Interviewer: The target is an IS110-like transposase N-terminal domain protein from Hymenobacteraceae: MEKPINPQAPSFMLGIDVSNDSLDVCLIRVSDGRQLCHKLNNNPSGFRRMKAWLKQHGCEAGADTLCCMEHTGMYTRQLVHYLLARGVHVWLESALQIKRSVGMVRGKDDKVDAQRIARYALLHQQEAQCLSLSGVTLERLKD

The starting design is a 69-residue minibinder: SDAEEARELFRALLRVATSPADRRSVADYLGEQGRFVASFDGDFTREELGRLAVLYLEAAAEMILERRQ

Structure prediction before any mutation:
Amino acid sequence: MEKPINPQAPSFMLGIDVSNDSLDVCLIRVSDGRQLCHKLNNNPSGFRRMKAWLKQHGCEAGADTLCCMEHTGMYTRQLVHYLLARGVHVWLESALQIKRSVGMVRGKDDKVDAQRIARYALLHQQEAQCLSLSGVTLERLKD
Amino acid sequence: SDAEEARELFRALLRVATSPADRRSVADYLGEQGRFVASFDGDFTREELGRLAVLYLEAAAEMILERRQ
């Protein structure tokens, strides 16, 4: 019997602030809280660069990572599927919930930035609601 | 395997997406996702491609099932 693949506490938190054209990413290493941020294009080239950047910093960009993003509608769909296919734990959360946890926007005009999203994930990871690959859709189709 | 599940999903999806509008919507969606995957120029493993196929077919099916509600 193989060792079970535990749904272990991730070694990295990844916060992503997704825009139409760009991704702002913030990586937090759970062991020591070290934080690194980067900006990428929201396209396949940017996703490949994100993968390389994460690996450069010791993150496998797979099961070792809990990625949190706020709901942003159509701009996140391809990214979410990319991350899920790689085995990343993906958690979509409301902007309001994140703001309540990590404090007031200080002079910013816009949504919660990647740093605050990553910190939110770090603080609340035991309550994460991760997306899953599911057989439920196939069951419904077979009705 | 993921590849087998994707094939089952595709067959099941075709059984419910019977109208021309549903068929067009599914074709447009899957075509867009296929072009997206192709733009990675082989960067996905076979296992990752299988997972993507399942994800895309589930999303297409959900699109059709939601319209029936």

Where do they meet?

Designer: The binder's second and third helices cover the target's Pro44, Phe47, Arg48 and the helix running from Arg77 to Arg86. Its first and third helices meet the target's stretch from Leu133 to Lys142. All structures and binding effects here are computed, and only experiments could confirm them.

Interviewer: Each mutant is compared with the incumbent, the best design so far. What about Arg51Leu in the binder's third helix? The arginine hydrogen-bonds to the backbone of target Ala85 and rests against Ala85 and Leu133.

Designer: Predicted binding is greatly reduced, and no reliable bound arrangement emerges. Leucine is shorter and its side chain cannot donate a hydrogen bond, which may explain the loss.

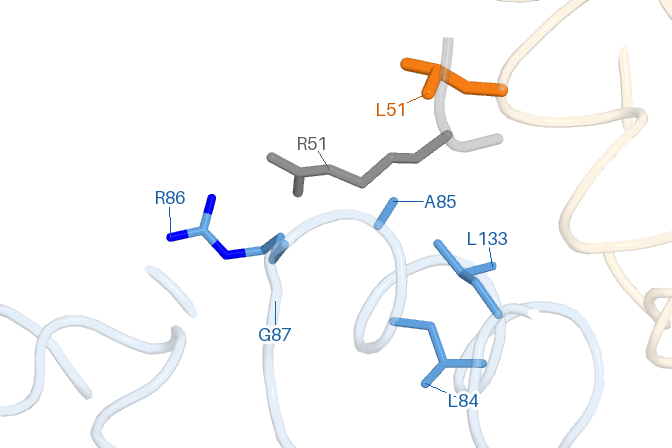
Arg51Leu laid onto the earlier pose near target Ala85 and Leu133, with the old side chain gray, the new one orange and target residues blue. Each close-up shows one of several predicted models, with close polar atoms joined by dashes; a bond that most other predictions lack is treated as absent in the text.

Interviewer: And Phe36His with Glu58Asp? Phe36, in the second helix, lies against target Pro44, Phe47 and Gln78, while Glu58, in the third, touches Thr137.

Designer: This mutant is a far poorer predicted binder. His36 keeps Pro44 and hydrogen-bonds to Gln78 but leaves Phe47, and Asp58 shifts to Gly135. Binder Ser39 also loses Pro44, and Glu62 its hydrogen bond to Thr137. Either swap could be responsible.

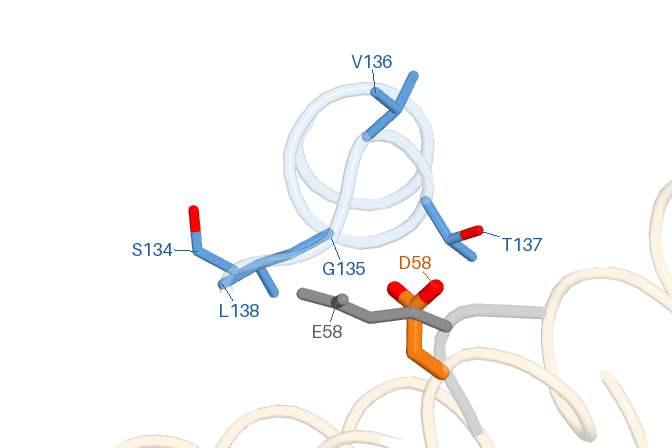
Glu58Asp with target Ser134, Gly135 and Thr137.

Interviewer: What about Glu8Arg with Arg51Tyr? Glu8, in the first helix, touches target Leu138 and forms a salt bridge with Lys142, and Arg51 holds the Ala85 backbone.

Designer: The modelled interface deteriorates sharply, leaving no trustworthy pose. Arg8 might repel Lys142, and tyrosine may not reproduce the backbone bond, but the two effects cannot be separated here.

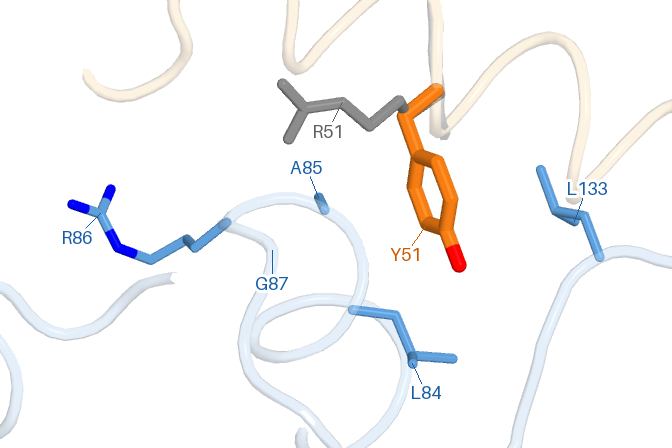
Arg51Tyr with target Leu84, Ala85 and Leu133.

Interviewer: Suppose the only swap is Glu58Arg, at the position beside target Thr137.

Designer: It is predicted to impair binding. Arg58 touches Leu133, Ser134 and Thr137 and hydrogen-bonds to the backbone of the first two, but binder Glu8 loses its salt bridge with Lys142. Accommodating the long side chain may cost more than the new bonds return.

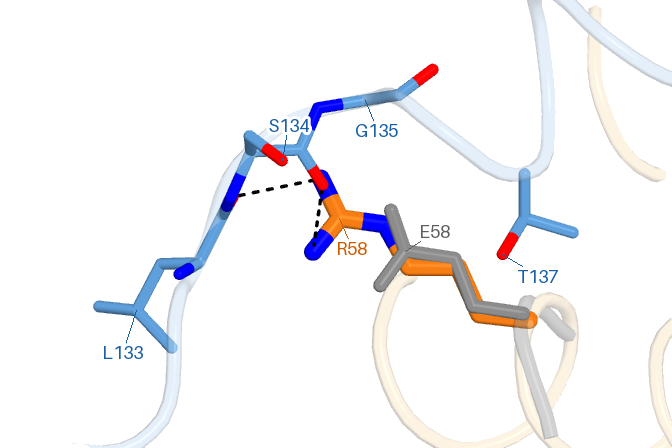
Glu58Arg with target Leu133, Ser134 and Thr137.

Interviewer: How does Phe40Val fare? That second-helix ring sits among target Pro44, Phe47, Arg48 and Tyr82.

Designer: Predicted binding is reduced. Valine reaches only Pro44. It is still hydrophobic, so the likely problem is that it is too small to fill the space.

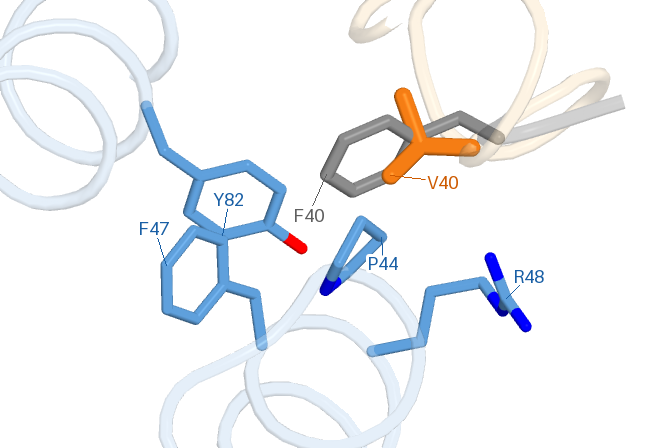
Phe40Val with target Pro44, Phe47, Arg48 and Tyr82.

Interviewer: Take Asp43Glu, Glu58Ala and Ala59Ser together. Asp43, in a loop, touches target Arg48 and pairs with target Lys51. Glu58 meets Thr137, and Ala59 only grazes Arg77 and His81.

Designer: The modelled interface improves, and this mutant becomes the incumbent. Glu43 forms its salt bridge with Arg48 instead, Ala58 fits against Ser134 and Thr137, and Ser59 just brushes His81. Elsewhere, binder Glu5 hydrogen-bonds to Ser134, Val54 touches Ser134, and Glu62 pairs with Arg140. A small residue at 58 may let the helix settle closer, though no swap can be credited alone.

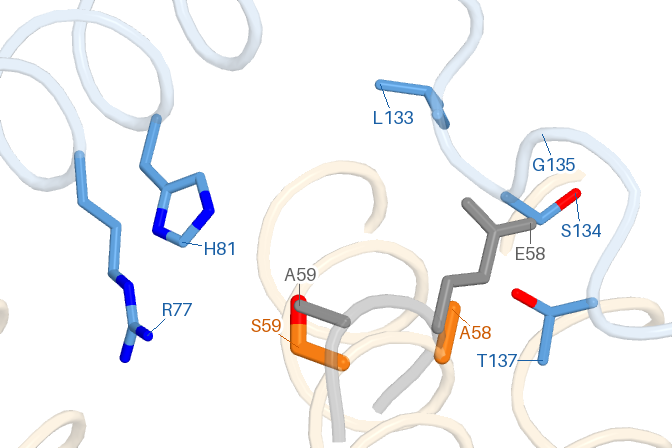
Glu58Ala and Ala59Ser with target Arg77, His81, Ser134 and Thr137.

Interviewer: And Asp2Thr with Tyr29Phe? Asp2, in the first helix, skims target Leu133, and Tyr29, in the second, skims Arg77 and His81.

Designer: Predicted binding is essentially unchanged, so the incumbent stays. Thr2 remains faintly in touch with Leu133, and Phe29 with Arg77. Both seem too peripheral to matter much.

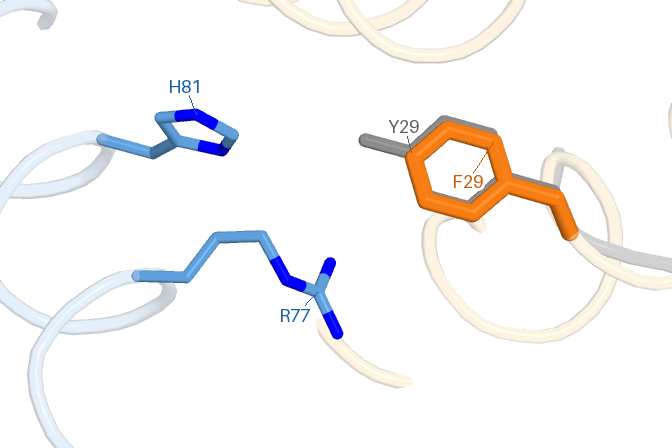
Tyr29Phe with target Arg77 and His81.

Interviewer: What of Phe44Ile, Arg51Glu and Leu65Ile? The binder's loop residue Phe44 rests on target Tyr82, Arg51 bonds to Ala85, and Leu65, in the third helix, covers Arg140 and Leu141.

Designer: The combination is computed to be very unfavorable, with no dependable placement on the target. Glutamate cannot donate arginine's hydrogen bond, a plausible cause, although either isoleucine could contribute.

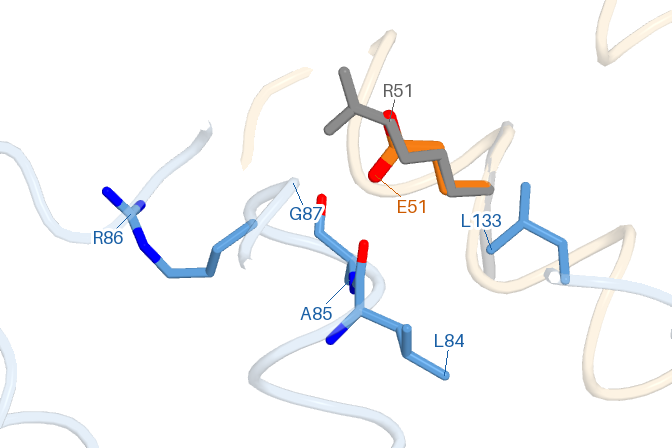
Arg51Glu laid onto the earlier pose near target Ala85, Arg86 and Leu133.

Interviewer: Consider Ser39Ala with Gly50Ala. Ser39, in the second helix, touches target Pro44, while Gly50, in the third, has no consistent partner.

Designer: This is a better predicted binder, and both swaps are carried forward. Ala39 still touches Pro44 and Ala50 has no lasting target contact, so the contacts don't explain the gain. Alanine favors helices more than serine or glycine does, and may steady the binder.

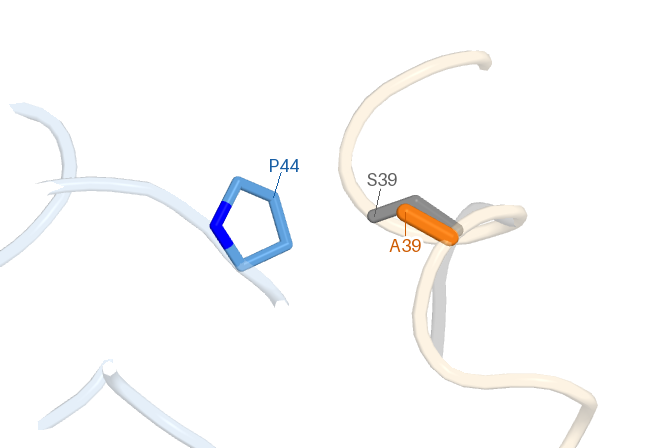
Ser39Ala with target Pro44.

Interviewer: What happens with Leu55Lys and Ala58Ser? Leu55, in the third helix, nestles against target His81, Leu84 and Leu133, and Ala58 against Ser134 and Thr137.

Designer: Predicted binding is severely reduced. Yet Lys55 keeps the same neighbors, Ser58 adds hydrogen bonds to Thr137 and the Ser134 backbone, and binder Leu52 picks up His81. Putting a charge among leucines may be costly, but the serine cannot be cleared.

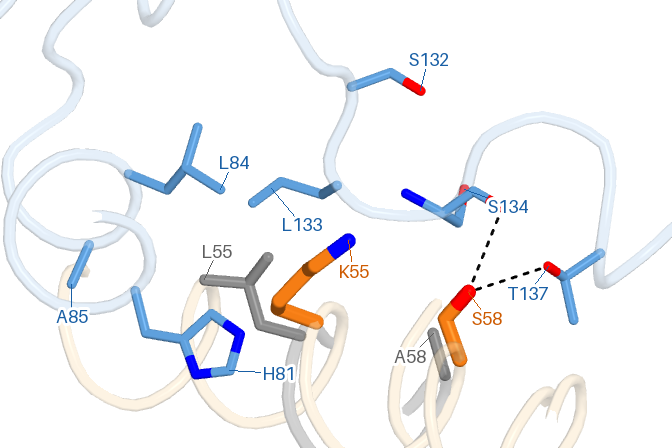
Leu55Lys and Ala58Ser with target His81, Leu84, Leu133, Ser134 and Thr137.

Interviewer: And Tyr56Phe, where the third-helix tyrosine leans on target His81?

Designer: That swap is predicted to improve binding and joins the incumbent. Phe56 keeps His81, and binder Leu52 comes into contact with it too. Removing the hydroxyl perhaps allows snugger nonpolar packing around the histidine.

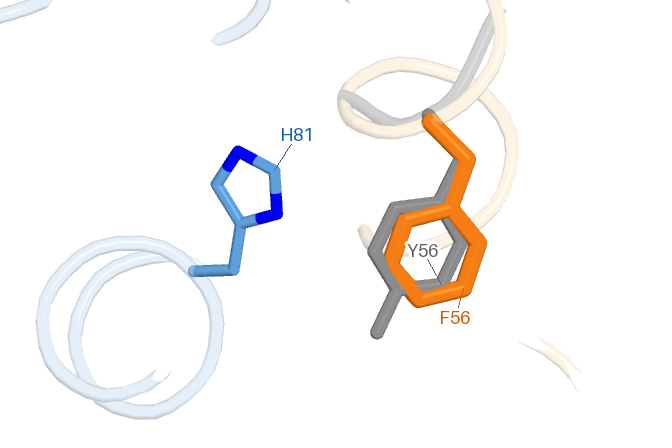
Tyr56Phe with target His81.

Interviewer: How about Glu62Asp? This third-helix glutamate touches and hydrogen-bonds to target Thr137 and forms a salt bridge with Arg140.

Designer: Predicted binding is about the same, and Glu62 stays. Aspartate keeps all those interactions, suggesting that the carboxylate matters more than the exact length.

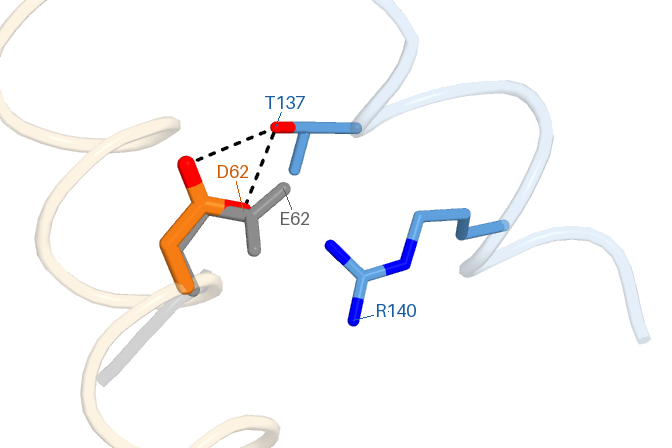
Glu62Asp with target Thr137 and Arg140.

Interviewer: What does Phe36His do by itself, replacing the ring against target Pro44, Phe47 and Gln78?

Designer: The modelled interface deteriorates markedly. His36 makes only glancing contact with Gln78. Binder Phe40 loses Arg48, Glu43 loses its salt bridge, and Leu52 leaves His81. New contacts from binder Asp41 to Arg48, and from Phe44 and Glu48 to Arg86, don't compensate. This patch apparently needs a more hydrophobic ring.

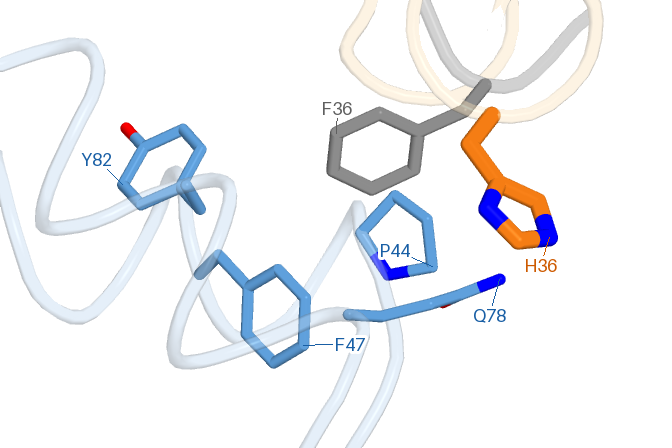
Phe36His with target Pro44, Phe47, Gln78 and Tyr82.

Interviewer: Take Ala12Gln with Glu62Trp. Ala12, in the first helix, touches target Leu141, and Glu62 engages Thr137 and Arg140.

Designer: The mutant is a much poorer predicted binder. Gln12 still meets Leu141, and binder Arg15 gains a bond to that residue's backbone, but Glu8 leaves Leu138. Trp62 merely lies against Arg140, without the hydrogen bond or salt bridge. Losing those probably hurts, and glutamine may add crowding.

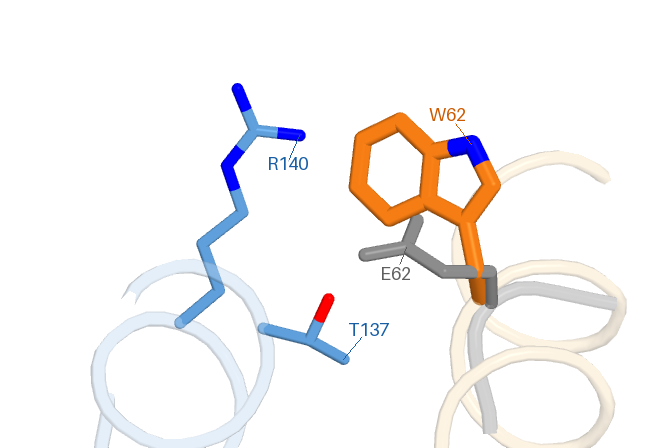
Glu62Trp with target Thr137 and Arg140.

Interviewer: And Arg15Leu, Phe36Glu and Ala58Asp? Arg15, in the first helix, hardly reaches target Leu141. Phe36 covers Pro44, Phe47 and Gln78, and Ala58 adjoins Ser134 and Thr137.

Designer: Together they are computed to be highly unfavorable, and no credible pose is found. A charge replacing Phe36 is a likely culprit, given the histidine result, though the other swaps may share the blame.

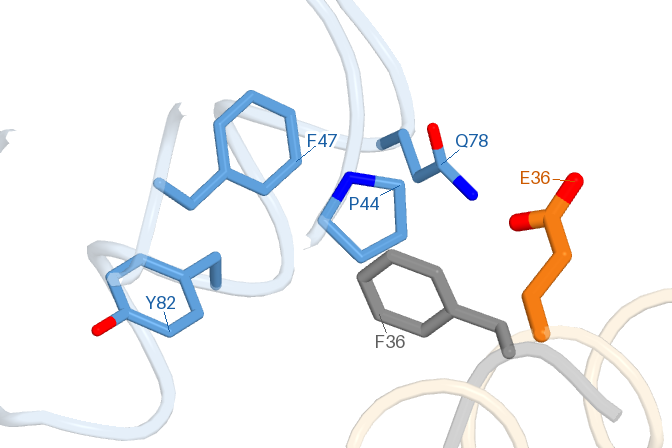
Phe36Glu with target Pro44, Phe47, Gln78 and Tyr82.

Interviewer: What about Glu5Ser, at the first-helix residue that hydrogen-bonds to target Ser134?

Designer: Predicted binding is effectively unchanged, and the incumbent remains. Ser5 has no persistent target contact, so that bond seems dispensable, perhaps because water can replace it.

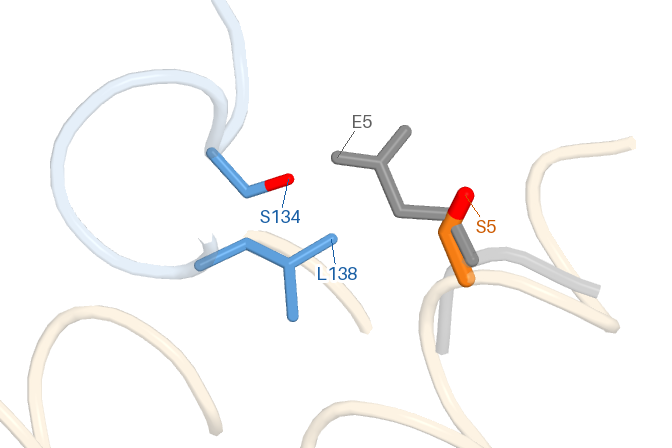
Glu5Ser with target Ser134 and Leu138.

Interviewer: How does Arg51Tyr do alone, replacing the side chain that bonds to target Ala85 and touches Leu133?

Designer: It is predicted to impair binding heavily. Tyr51 rests on Leu84 and makes no backbone bond. Binder Tyr29 gains Arg77 and Phe44 gains Arg86, but Glu8 loses Leu138, and Val54 and Ala58 lose Ser134. Arginine's reach and hydrogen bonding seem to hold the binder in register, which fits the leucine and glutamate mutants too.

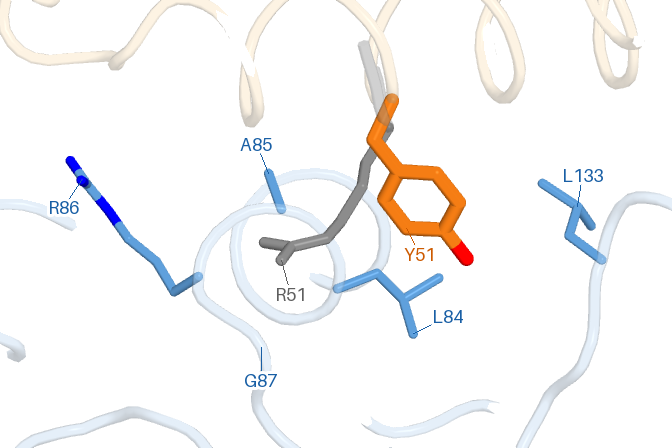
Arg51Tyr with target Leu84, Ala85, Arg86 and Leu133.

Interviewer: Consider Ser25Thr, Gly31Ala and Ala39Glu, all in the second helix. Only Ala39 has a regular partner, target Pro44.

Designer: The modelled interface is neither better nor worse, and none is kept. Thr25 and Ala31 have no stable target contact. Glu39 keeps Pro44 and hydrogen-bonds through its backbone to Arg48. Glutamate also suits helices, which may be why it is tolerated.

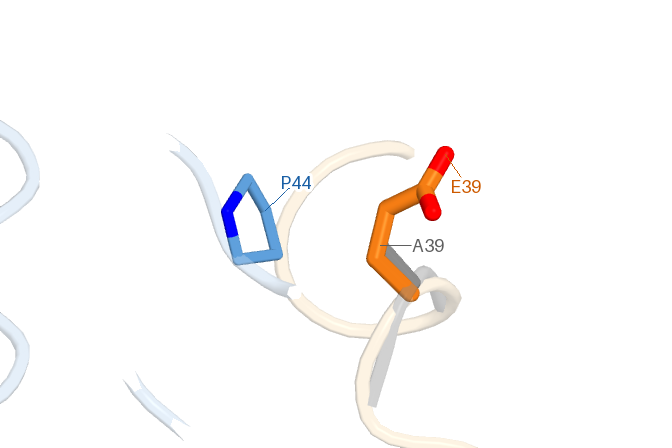
Ala39Glu with target Pro44.

Interviewer: And Glu8Gln? In the incumbent, Glu8 touches target Leu138.

Designer: Predicted binding holds level, so Glu8 stays. Gln8 touches Leu138 as well. The incumbent already lacks the starting salt bridge to Lys142, so the charge probably has little to contribute.

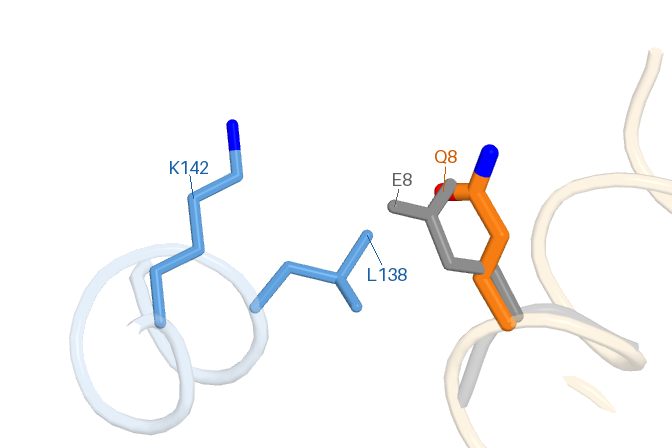
Glu8Gln with target Leu138 and Lys142.

Interviewer: Which design is best overall?

Designer: The one carrying Ser39Ala, Asp43Glu, Gly50Ala, Tyr56Phe, Glu58Ala and Ala59Ser. It is a far better predicted binder than the start, with a confidently modelled interface: SDAEEARELFRALLRVATSPADRRSVADYLGEQGRFVAAFDGEFTREELARLAVLFLASAAEMILERRQ

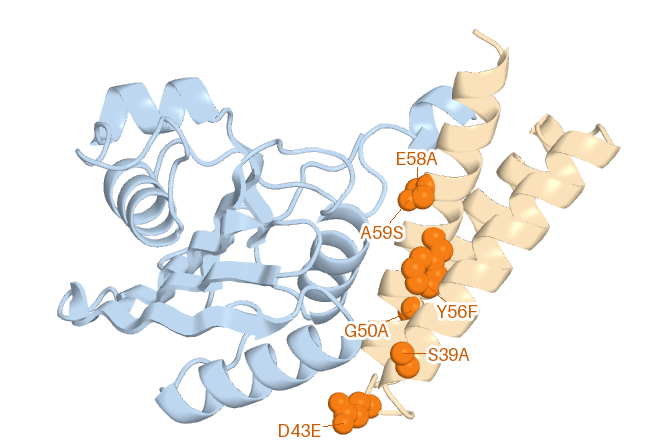
The final complex, with the target pale blue, the binder pale orange and side chains that differ from the start as orange spheres.

Interviewer: What does this target want from a binder?

Designer: The predictions favor large hydrophobic rings at binder positions 36 and 40, over the target's Pro44 and Phe47, and arginine at 51, bonded to the Ala85 backbone. Single swaps support each, as they do phenylalanine over tyrosine at 56, beside His81, and either acidic residue at 62, facing Thr137 and Arg140.

On evidence from combined swaps, they also favor leucine at 55, alanine at 58, glutamate at 43 near Arg48, and helix-friendly residues at 39 and 50. Binder Leu9, Ala12, Val16, Ala61 and Leu65 supply nonpolar cover for target Leu138 and Leu141, though none is tested alone. Positions 2, 5 and 29 tolerate the swaps tried, and 8 accepts glutamine.

The predictions argue against replacing Arg51, shrinking Phe40, making 36 polar or putting arginine at 58, and less firmly against a charge at 55 or bulk at 12 and 62. Extra hydrogen bonds alone are no guide, since several mutants gain them and are still poorer predicted binders.